The surface this binder covers is largely greasy, with a tryptophan standing prominently in it, valine, phenylalanine, leucine and tyrosine side chains around it, and a glutamate and an aspartate adding negative charge. It is built from both helices and loops. The target is a bromodomain-containing protein from Cryptophyceae, a group of single-celled algae, and the chain used here may be only one domain of it. Bromodomains are best known for recognizing acetylated lysine.

Target sequence: MSGQKSEWVKKCIGILKVLKNHKHGWVFSEPVDPVKLNIPDYLEIIKKPMDLGTVRTHLDNGTITNPEEFKTNVVLTFDNAMRYNPSNHDVHIMAKTLKEVRTRLVAKLPPVTITIP

The binder is a nanobody, a single antibody domain that usually meets its target through three variable loops, CDR1, CDR2 and CDR3. Its residues are numbered sequentially along the chain shown, not by an antibody scheme.

Starting binder sequence: QVQLVESGGGLVQAGDSLRLSCAASGRSFSGYNMGWFRQAPGKERERVASILARSGSTDYADSVKGRFTISRDNAKRTLYLQMNTLKPEDTAVYYCAALTPYTQDYWGQGTQVTVSS

Co-folded model of the target and the binder:
């Protein structure tokens, strides 16, 4: 059995590390807790919560199966923050910045190739 | 609404230890990811250590791993940074921050740490 991660998964893990190490990227590292944060409207506004920690778990367990799914979930993480937070708040601006950094980083991933044997 | 006040900075010799404290007021302290940041003259602010709200997972800048320890006491609404084996390169203004992707950022005023050789 292979104990090695595929090359695109290794690249995605590296991308997550860069995003988490960016100035405020680490705050996206785990799911929201609306009760502890006292934001009861969060799940009314954000239909599909996502965070970089969950993305990593899904890479590790095979739930994310290709680079395009990875990109989609990373974008969702930052789009949720931009949707929930007003455009003049620091978190909105940082999410927009991280989305732009993500775009440059994911351009280096291989294209999705679907091969049916 | 969160207010953060740092204390514990000062002038010390290389090799000494210091413990920084960050007292928080306001609601929802336990729901925030917390971090210590520092800014040396002429340099950009950098993350030194962080602790996640949900898991309690910690992370450190490479330059401080093994020497600094972040911790939090939710009952006392206090974040700590234990700084051991201080080096002149650790000289900076240290800031406490409370961050989520769902509300505005909260920052303390900063406390100066100066490490002489």
């Amino acid at each position: 059995m292979s104990g090695q991660k595929s090359e695109w998964v290794k690249k995605c893990i590296g991308i997550l590390k860069v995003l988490k190490n960016h100035k405020h990227g680490w705050v996206f590292s785990e799911p929201v807790d609306p009760v502890k944060l006292n934001i009861p409207d969060y799940l009314e506004i954000i239909k599909k919560p996502m965070d970089l920690g969950t993305v990593r778990t899904h890479l590790d367990n095979g739930t994310i199966t290709n680079p395009e799914e990875f990109k989609t979930n990373v974008v969702l993480t930052f789009d949720n923050a931009m949707r929930y937070n007003p455009s003049n708040h620091d978190v909105h601006i940082m999410a927009k910045t991280l989305k732009e950094v993500r775009t440059r980083l994911v351009a280096k991933l291989p294209p999705v190739t679907i091969t049916i044997p | 609404q969160v207010q953060l006040v740092e204390s514990g900075g000062g002038l010390v010799q290389a090799g000494d230890s210091l413990r920084l404290s960050c007292a928080a007021s306001g609601r929802s302290f336990s729901g925030y990811n917390m971090g210590w940041f520092r800014q040396a003259p002429g340099k950009e602010r950098e993350r030194v250590a962080s602790i996640l709200a949900r898991s309690g997972s910690t992370d450190y800048a490479d330059s401080v791993k093994g020497r600094f320890t972040i911790s939090r006491d939710n009952a006392k609404r206090t974040l700590y940074l234990q700084m051991n084996t201080l080096k002149p390169e650790d000289t900076a203004v240290y800031y406490c921050a409370a961050l989520t992707p769902y509300t505005q950022d909260y920052w303390g005023q900063g406390t100066q740490v100066t490490v002489s050789s």

Nothing below has been measured: the structures and the binding outcomes alike are computed by models.

In the starting model, target Trp26 is the hub. Binder residues Asn33 in CDR1, Ser50 and Leu52 in CDR2, Leu99 in CDR3, and Phe37 and Arg47 in the framework all rest against it. The side chain of Asn33 also hydrogen-bonds to the backbone of target Val27. CDR2 handles target Glu30: the backbones of Arg54 and Ser55 both hydrogen-bond to it, and so does the side chain of Ser55. In CDR3, Pro101 sits against target Val27 and Phe28 while its backbone hydrogen-bonds to Asn85, and Tyr102 spreads over Val32, Leu37, Ile39, Tyr42 and Tyr84. Binder Tyr32 and Thr100 also lean on Leu37. One feature looks awkward: binder Asp105 lies near target Asp90, and the two carry the same negative charge.

Each trial makes one mutation in the best design so far, the incumbent, and is compared with it.

Trial 1 takes asparagine 33 to lysine. What this mutation produces, where the target is concerned, is predicted to be far weaker binding, so the incumbent stays. Asn33 begins against target Trp26, with its side chain hydrogen-bonded to the backbone of Val27. With lysine, the model offers no interface it trusts, so there are no new contacts to read. A likely reason is that lysine replaces a neutral amide with a positive charge beside a greasy tryptophan.

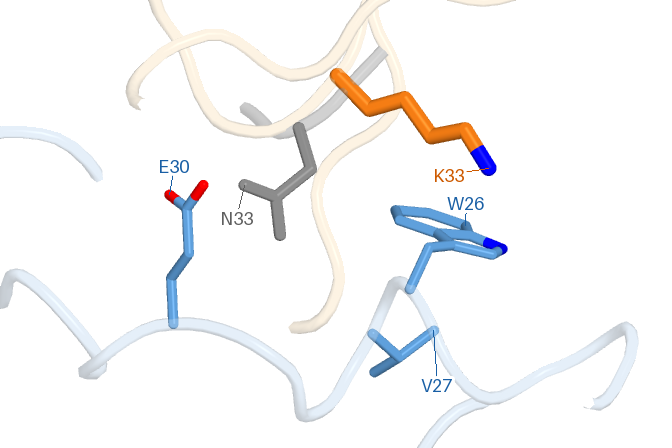
Asparagine 33 to lysine, with the old side chain in gray, the new one in orange and target residues Trp26, Val27 and Glu30 in blue. Throughout, dashed lines are the polar contacts of just the one model drawn; only those that persist from model to model count as bonds in the text.

Trial 2 evaluates asparagine 33 to glutamine. This binder is predicted to bind about as strongly as the incumbent, which stays in place. Glutamine carries the same amide on a longer side chain. It keeps the contact with target Trp26 and the hydrogen bond to the backbone of Val27, and adds contact with the Val27 side chain. Elsewhere, binder Pro101 gains Val32, while Tyr102 loses Val32 and Tyr42. These small gains and losses may simply offset each other.

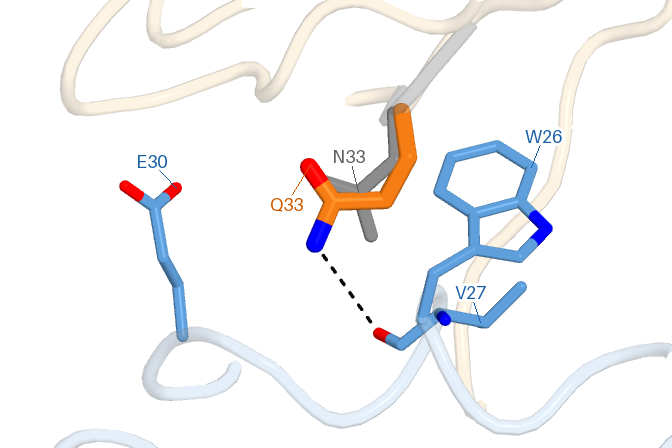
Asparagine 33 to glutamine, with target residues Trp26, Val27 and Glu30.

Trial 3 takes serine 30, in CDR1, to alanine. For this variant, binding to the target is predicted to persist essentially unchanged, and the incumbent remains. Ser30 only grazes target Lys36, and alanine does the same. Removing a hydroxyl that makes no listed hydrogen bond probably costs little.

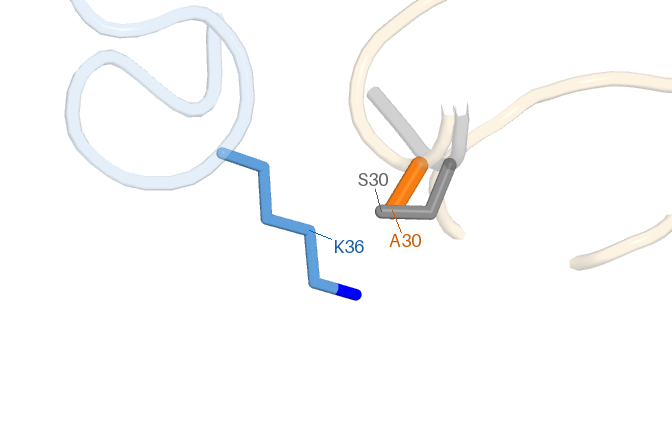
Serine 30 to alanine, with target residue Lys36.

Trial 4 takes serine 28, also in CDR1, to glutamine. Under this mutation, the interface with the target is expected to become neither stronger nor weaker, and the incumbent stays. Ser28 lies at the margin, lightly meeting target Lys36, Leu37 and Asn38. The longer glutamine settles against Leu37 instead. A polar side chain probably gains little from a greasy neighbor like this one.

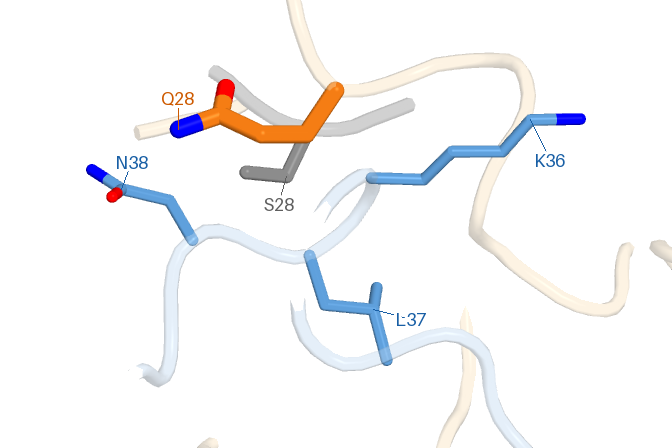
Serine 28 to glutamine, with target residues Lys36, Leu37 and Asn38.

Trial 5 takes serine 28 to threonine. It seems that this variant binds the target about as strongly as the incumbent, again by prediction, and it is not carried forward. Threonine keeps the hydroxyl and adds a methyl group, yet it has only a faint contact with target Lys36. In the same model, binder Tyr102 picks up Ala81 and gives up Leu37 and Ile39. The contacts do not show why this shift leaves the prediction level.

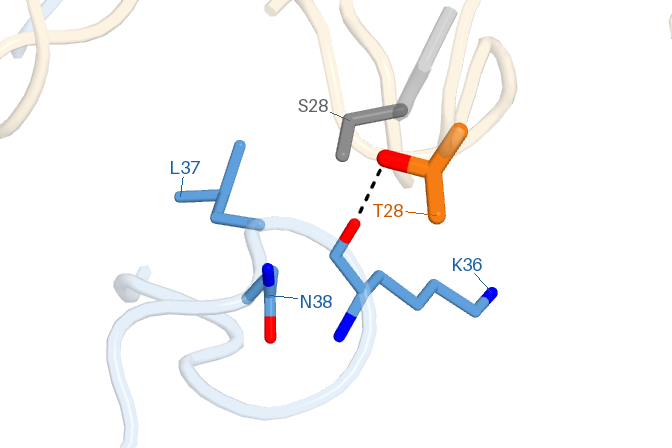
Serine 28 to threonine, with target residues Lys36, Leu37 and Asn38.

Trial 6 takes serine 55, in CDR2, to lysine. What this mutation produces, where the target is concerned, is predicted to be far weaker binding, and the incumbent stays. Ser55 holds target Glu30 twice, once through its backbone and once through its side chain. Lysine's positive charge might look attractive opposite a glutamate, yet the model finds no dependable placement for this variant. The much larger side chain may not fit where the small serine does.

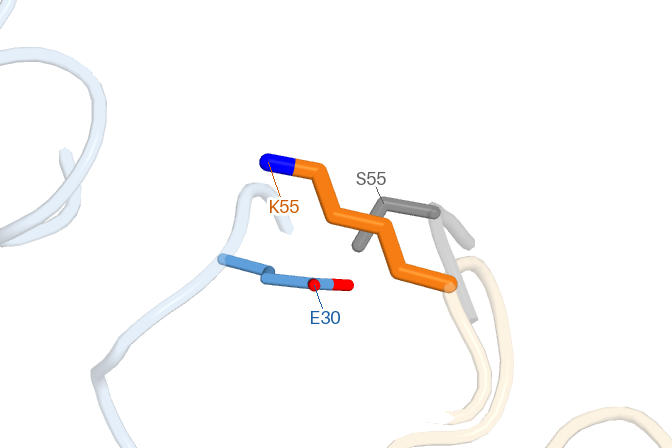
Serine 55 to lysine, with target residue Glu30.

Trial 7 evaluates proline 101, in CDR3, to leucine. This binder is predicted to bind far more weakly than the incumbent, which is kept. Pro101 touches target Val27 and Phe28, and its backbone hydrogen-bonds to Asn85. Leucine is greasy too, but no reliable interface comes back from the model. Greasiness alone therefore seems insufficient here, and the compact proline ring may matter.

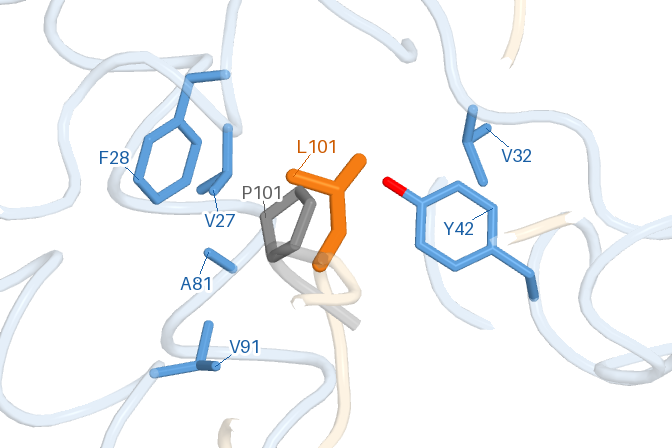
Proline 101 to leucine, laid onto the earlier design's pose, with target residues Val27, Phe28, Val32, Tyr42, Ala81 and Val91.

Trial 8 takes proline 101 to glycine. For this variant, binding to the target is predicted to deteriorate greatly, and the incumbent remains. The starting contacts are the same as in the previous trial, and once more the model cannot settle on an interface. Glycine has no side chain to place against Val27 and Phe28, which probably contributes to the loss.

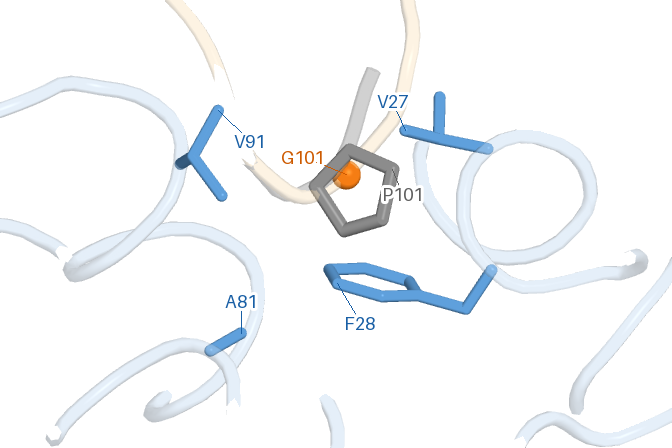
Proline 101 to glycine, with target residues Val27, Phe28, Ala81 and Val91.

Trial 9 takes serine 55 to threonine. Under this mutation, the interface with the target is expected to become far weaker, so the incumbent stays. Threonine still has a hydroxyl that could in principle serve Glu30, but the model gives no trustworthy arrangement in which to check it. The change adds only a methyl group, so crowding is a plausible cause, and it would fit the lysine result as well.

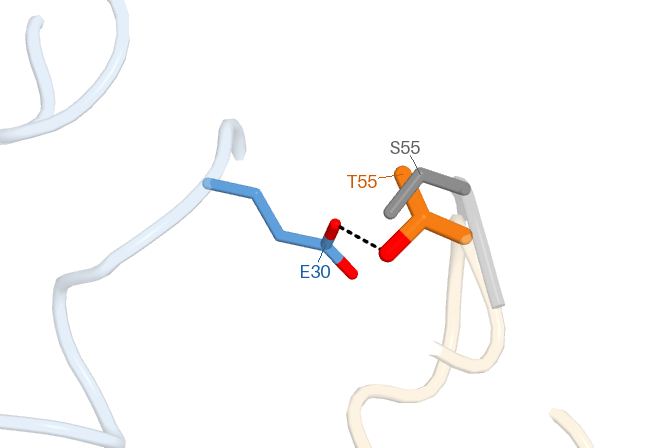
Serine 55 to threonine, with target residue Glu30.

Trial 10 takes methionine 34, in CDR1, to valine. It seems that this variant binds the target about as strongly as the incumbent, by prediction, and the incumbent is unchanged. Met34 makes only slight contact with target Trp26, and so does valine. Swapping one greasy side chain for a smaller one probably matters little where contact is this light.

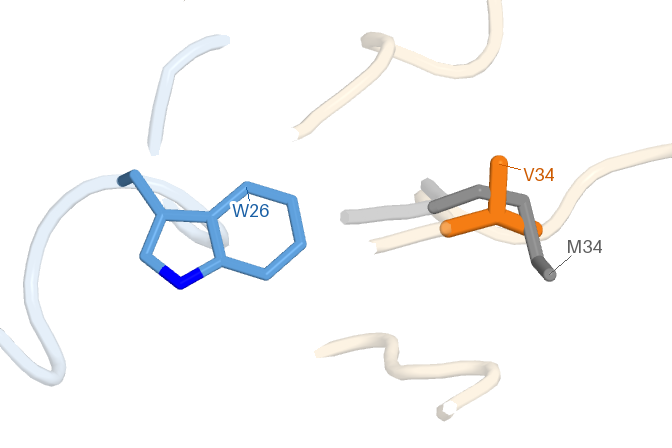
Methionine 34 to valine, with target residue Trp26.

Trial 11 takes tyrosine 102, in CDR3, to serine. What this mutation produces, where the target is concerned, is predicted to be tighter binding, and the variant becomes the new incumbent. Tyr102 covers target Val32, Leu37, Ile39, Tyr42 and Tyr84. Serine gives up Leu37 and Ile39 but keeps the other three, while binder Pro101 gains contact with Val32. Losing a large aromatic ring would normally be expected to cost binding, so the contact list does not fully explain the gain. One possibility is that the smaller residue lets its neighbor Pro101 sit better.

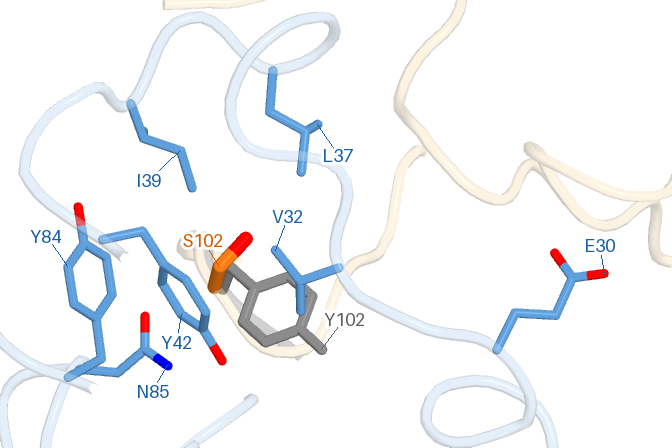
Tyrosine 102 to serine, with target residues Glu30, Val32, Leu37, Ile39, Tyr42, Tyr84 and Asn85.

Trial 12 evaluates proline 101 to glycine, now with Ser102 beside it. This binder is predicted to bind far more weakly than the incumbent, which stays. In this background Pro101 touches target Val27, Phe28 and Val32 and keeps its backbone hydrogen bond to Asn85. With glycine, the model again yields no interface worth trusting. The missing side chain is the likely problem here, as it was before Tyr102 was replaced.

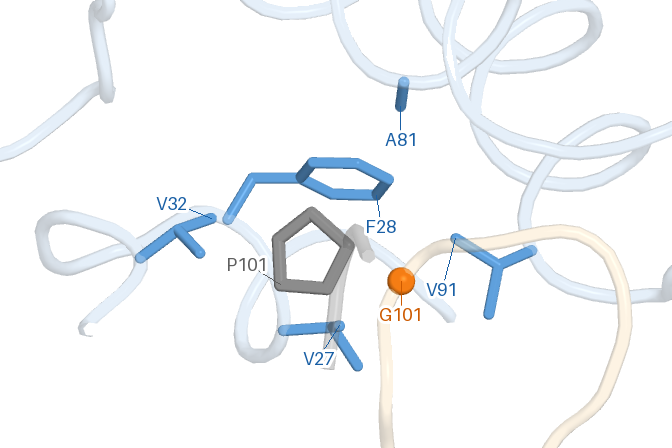
Proline 101 to glycine in the serine 102 background, laid onto the earlier design's pose, with target residues Val27, Phe28, Val32, Ala81 and Val91.

Trial 13 takes leucine 52, in CDR2, to isoleucine. For this variant, binding to the target is predicted to deteriorate greatly, and the incumbent is kept. Leu52 rests on target Trp26 and Glu30. Isoleucine has the same atoms and is just as greasy, but it branches differently, and the model loses confidence in the interface. Shape, not greasiness, is the likelier cause, though the contacts cannot confirm it.

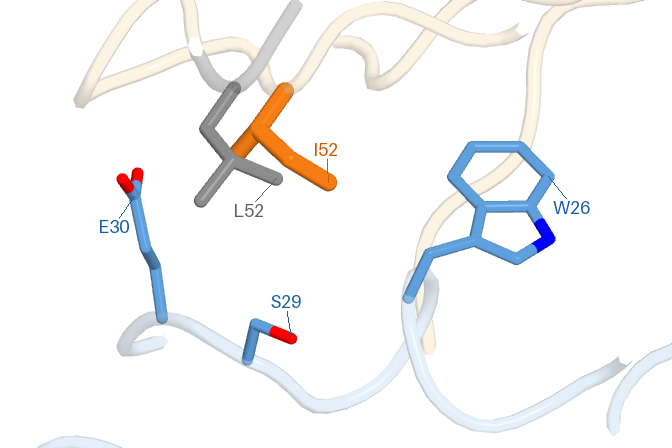
Leucine 52 to isoleucine, with target residues Trp26, Ser29 and Glu30.

Trial 14 takes asparagine 33 to leucine. Under this mutation, the interface with the target is expected to become far weaker, and the incumbent stays. Leucine is close to asparagine in size but cannot make the side-chain hydrogen bond to the backbone of Val27. The model returns no convincing interface, and the loss of that polar group is a reasonable explanation.

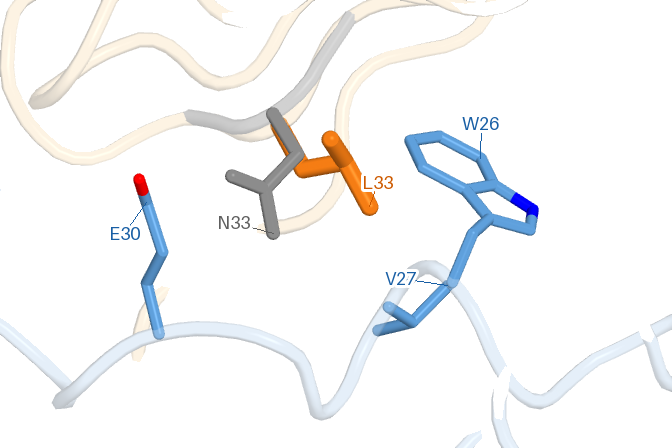
Asparagine 33 to leucine, laid onto the earlier design's pose, with target residues Trp26, Val27 and Glu30.

Trial 15 takes leucine 99, in CDR3, to phenylalanine. It seems that this variant binds the target more strongly than the incumbent, by prediction, and it becomes the new incumbent, carrying Phe99 together with Ser102. Leu99 sits against target Trp26 and Val27, and phenylalanine meets the same two residues. The list of partners does not change, so the gain may come from a larger, aromatic surface against them.

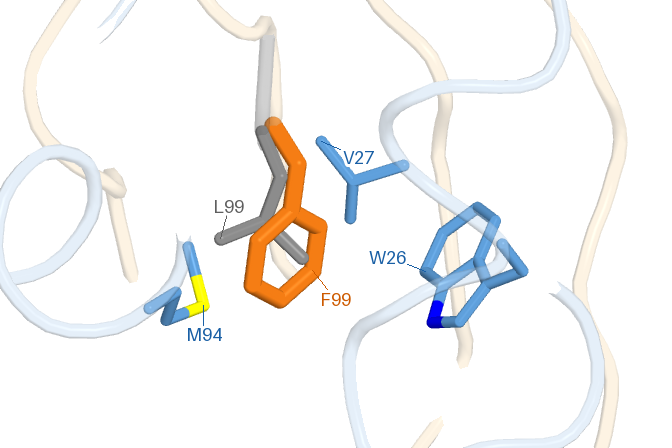
Leucine 99 to phenylalanine, with target residues Trp26, Val27 and Met94.

Trial 16 takes asparagine 33 to glutamine, this time alongside Phe99 and Ser102. What this mutation produces, where the target is concerned, is predicted to be tighter binding, and the variant becomes the new incumbent. Glutamine keeps both the contact with target Trp26 and the side-chain hydrogen bond to the backbone of Val27. In the starting design the same mutation made no clear difference, so its benefit appears to depend on the changes around it. The listed contacts do not say how.

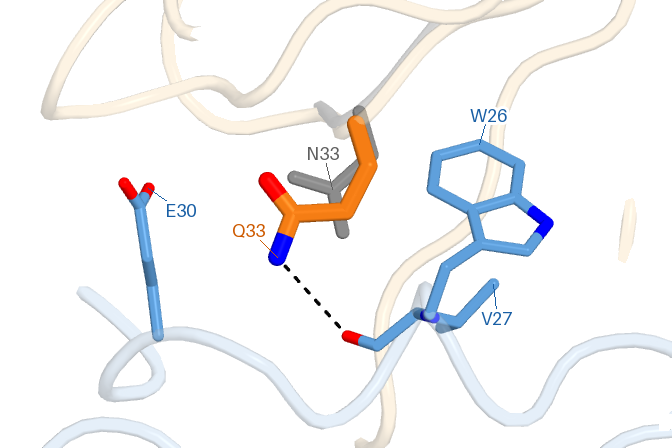
Asparagine 33 to glutamine in the phenylalanine 99 and serine 102 background, with target residues Trp26, Val27 and Glu30.

Trial 17 evaluates serine 30 to alanine in this newer background. This binder is predicted to bind about as strongly as the incumbent, which stays. As before, both side chains have only a marginal contact with target Lys36, so there is probably little here to gain or lose.

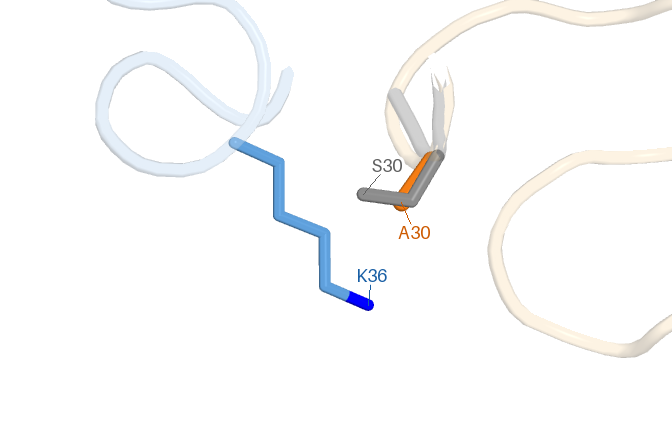
Serine 30 to alanine in the newer background, with target residue Lys36.

The best design overall is therefore the one from trial 16, which carries Gln33, Phe99 and Ser102. It is predicted to bind far better than the starting design, and the model is confident in its interface.

Final binder sequence: QVQLVESGGGLVQAGDSLRLSCAASGRSFSGYQMGWFRQAPGKERERVASILARSGSTDYADSVKGRFTISRDNAKRTLYLQMNTLKPEDTAVYYCAAFTPSTQDYWGQGTQVTVSS

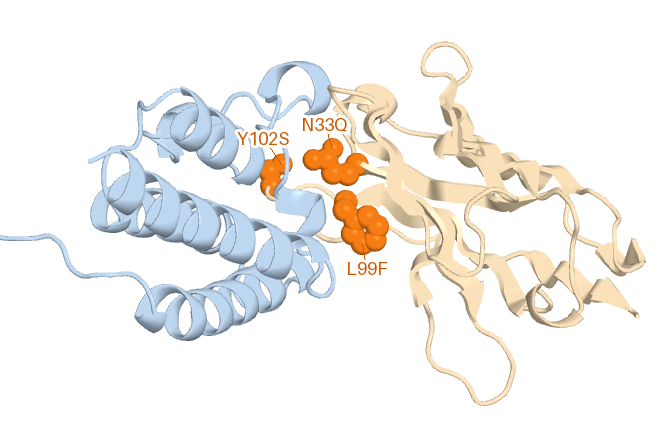
The whole final complex, with the target in pale blue, the binder in pale orange and the side chains that differ from the start, at positions 33, 99 and 102, as orange spheres.

The final model keeps the contacts around target Trp26 and Glu30 and shows a few that the starting model lacks. The side chain of Ser28 hydrogen-bonds to the backbone of Lys36 and Leu37, the backbone of Thr103 hydrogen-bonds to Asn85, and Gln104 rests on His89. These cannot be credited to any single mutation.

What this target wants, as far as the predictions go, is a binder that settles closely around Trp26 and Val27. At position 33 they favor a neutral amide that can reach the backbone of Val27. Asparagine and glutamine both serve, with glutamine ahead only in the later background, while a charged lysine or a greasy leucine is best avoided. At position 99 they favor a greasy side chain, and aromatic phenylalanine over leucine.

Position 52 favors leucine, and even its close relative isoleucine does badly. Position 55, facing Glu30, favors small serine over both larger replacements tried, and lysine's opposite charge does not rescue it. Position 101 favors proline, since neither greasy leucine nor bare glycine can stand in for it. Next door, position 102 does better with small serine than with bulky tyrosine, a reminder that more contacts need not mean a better prediction.

Positions 28, 30 and 34 tolerate the changes tried and offer little leverage. The like charges of binder Asp105 and target Asp90 remain in the final design, and no trial tests whether relieving them would help.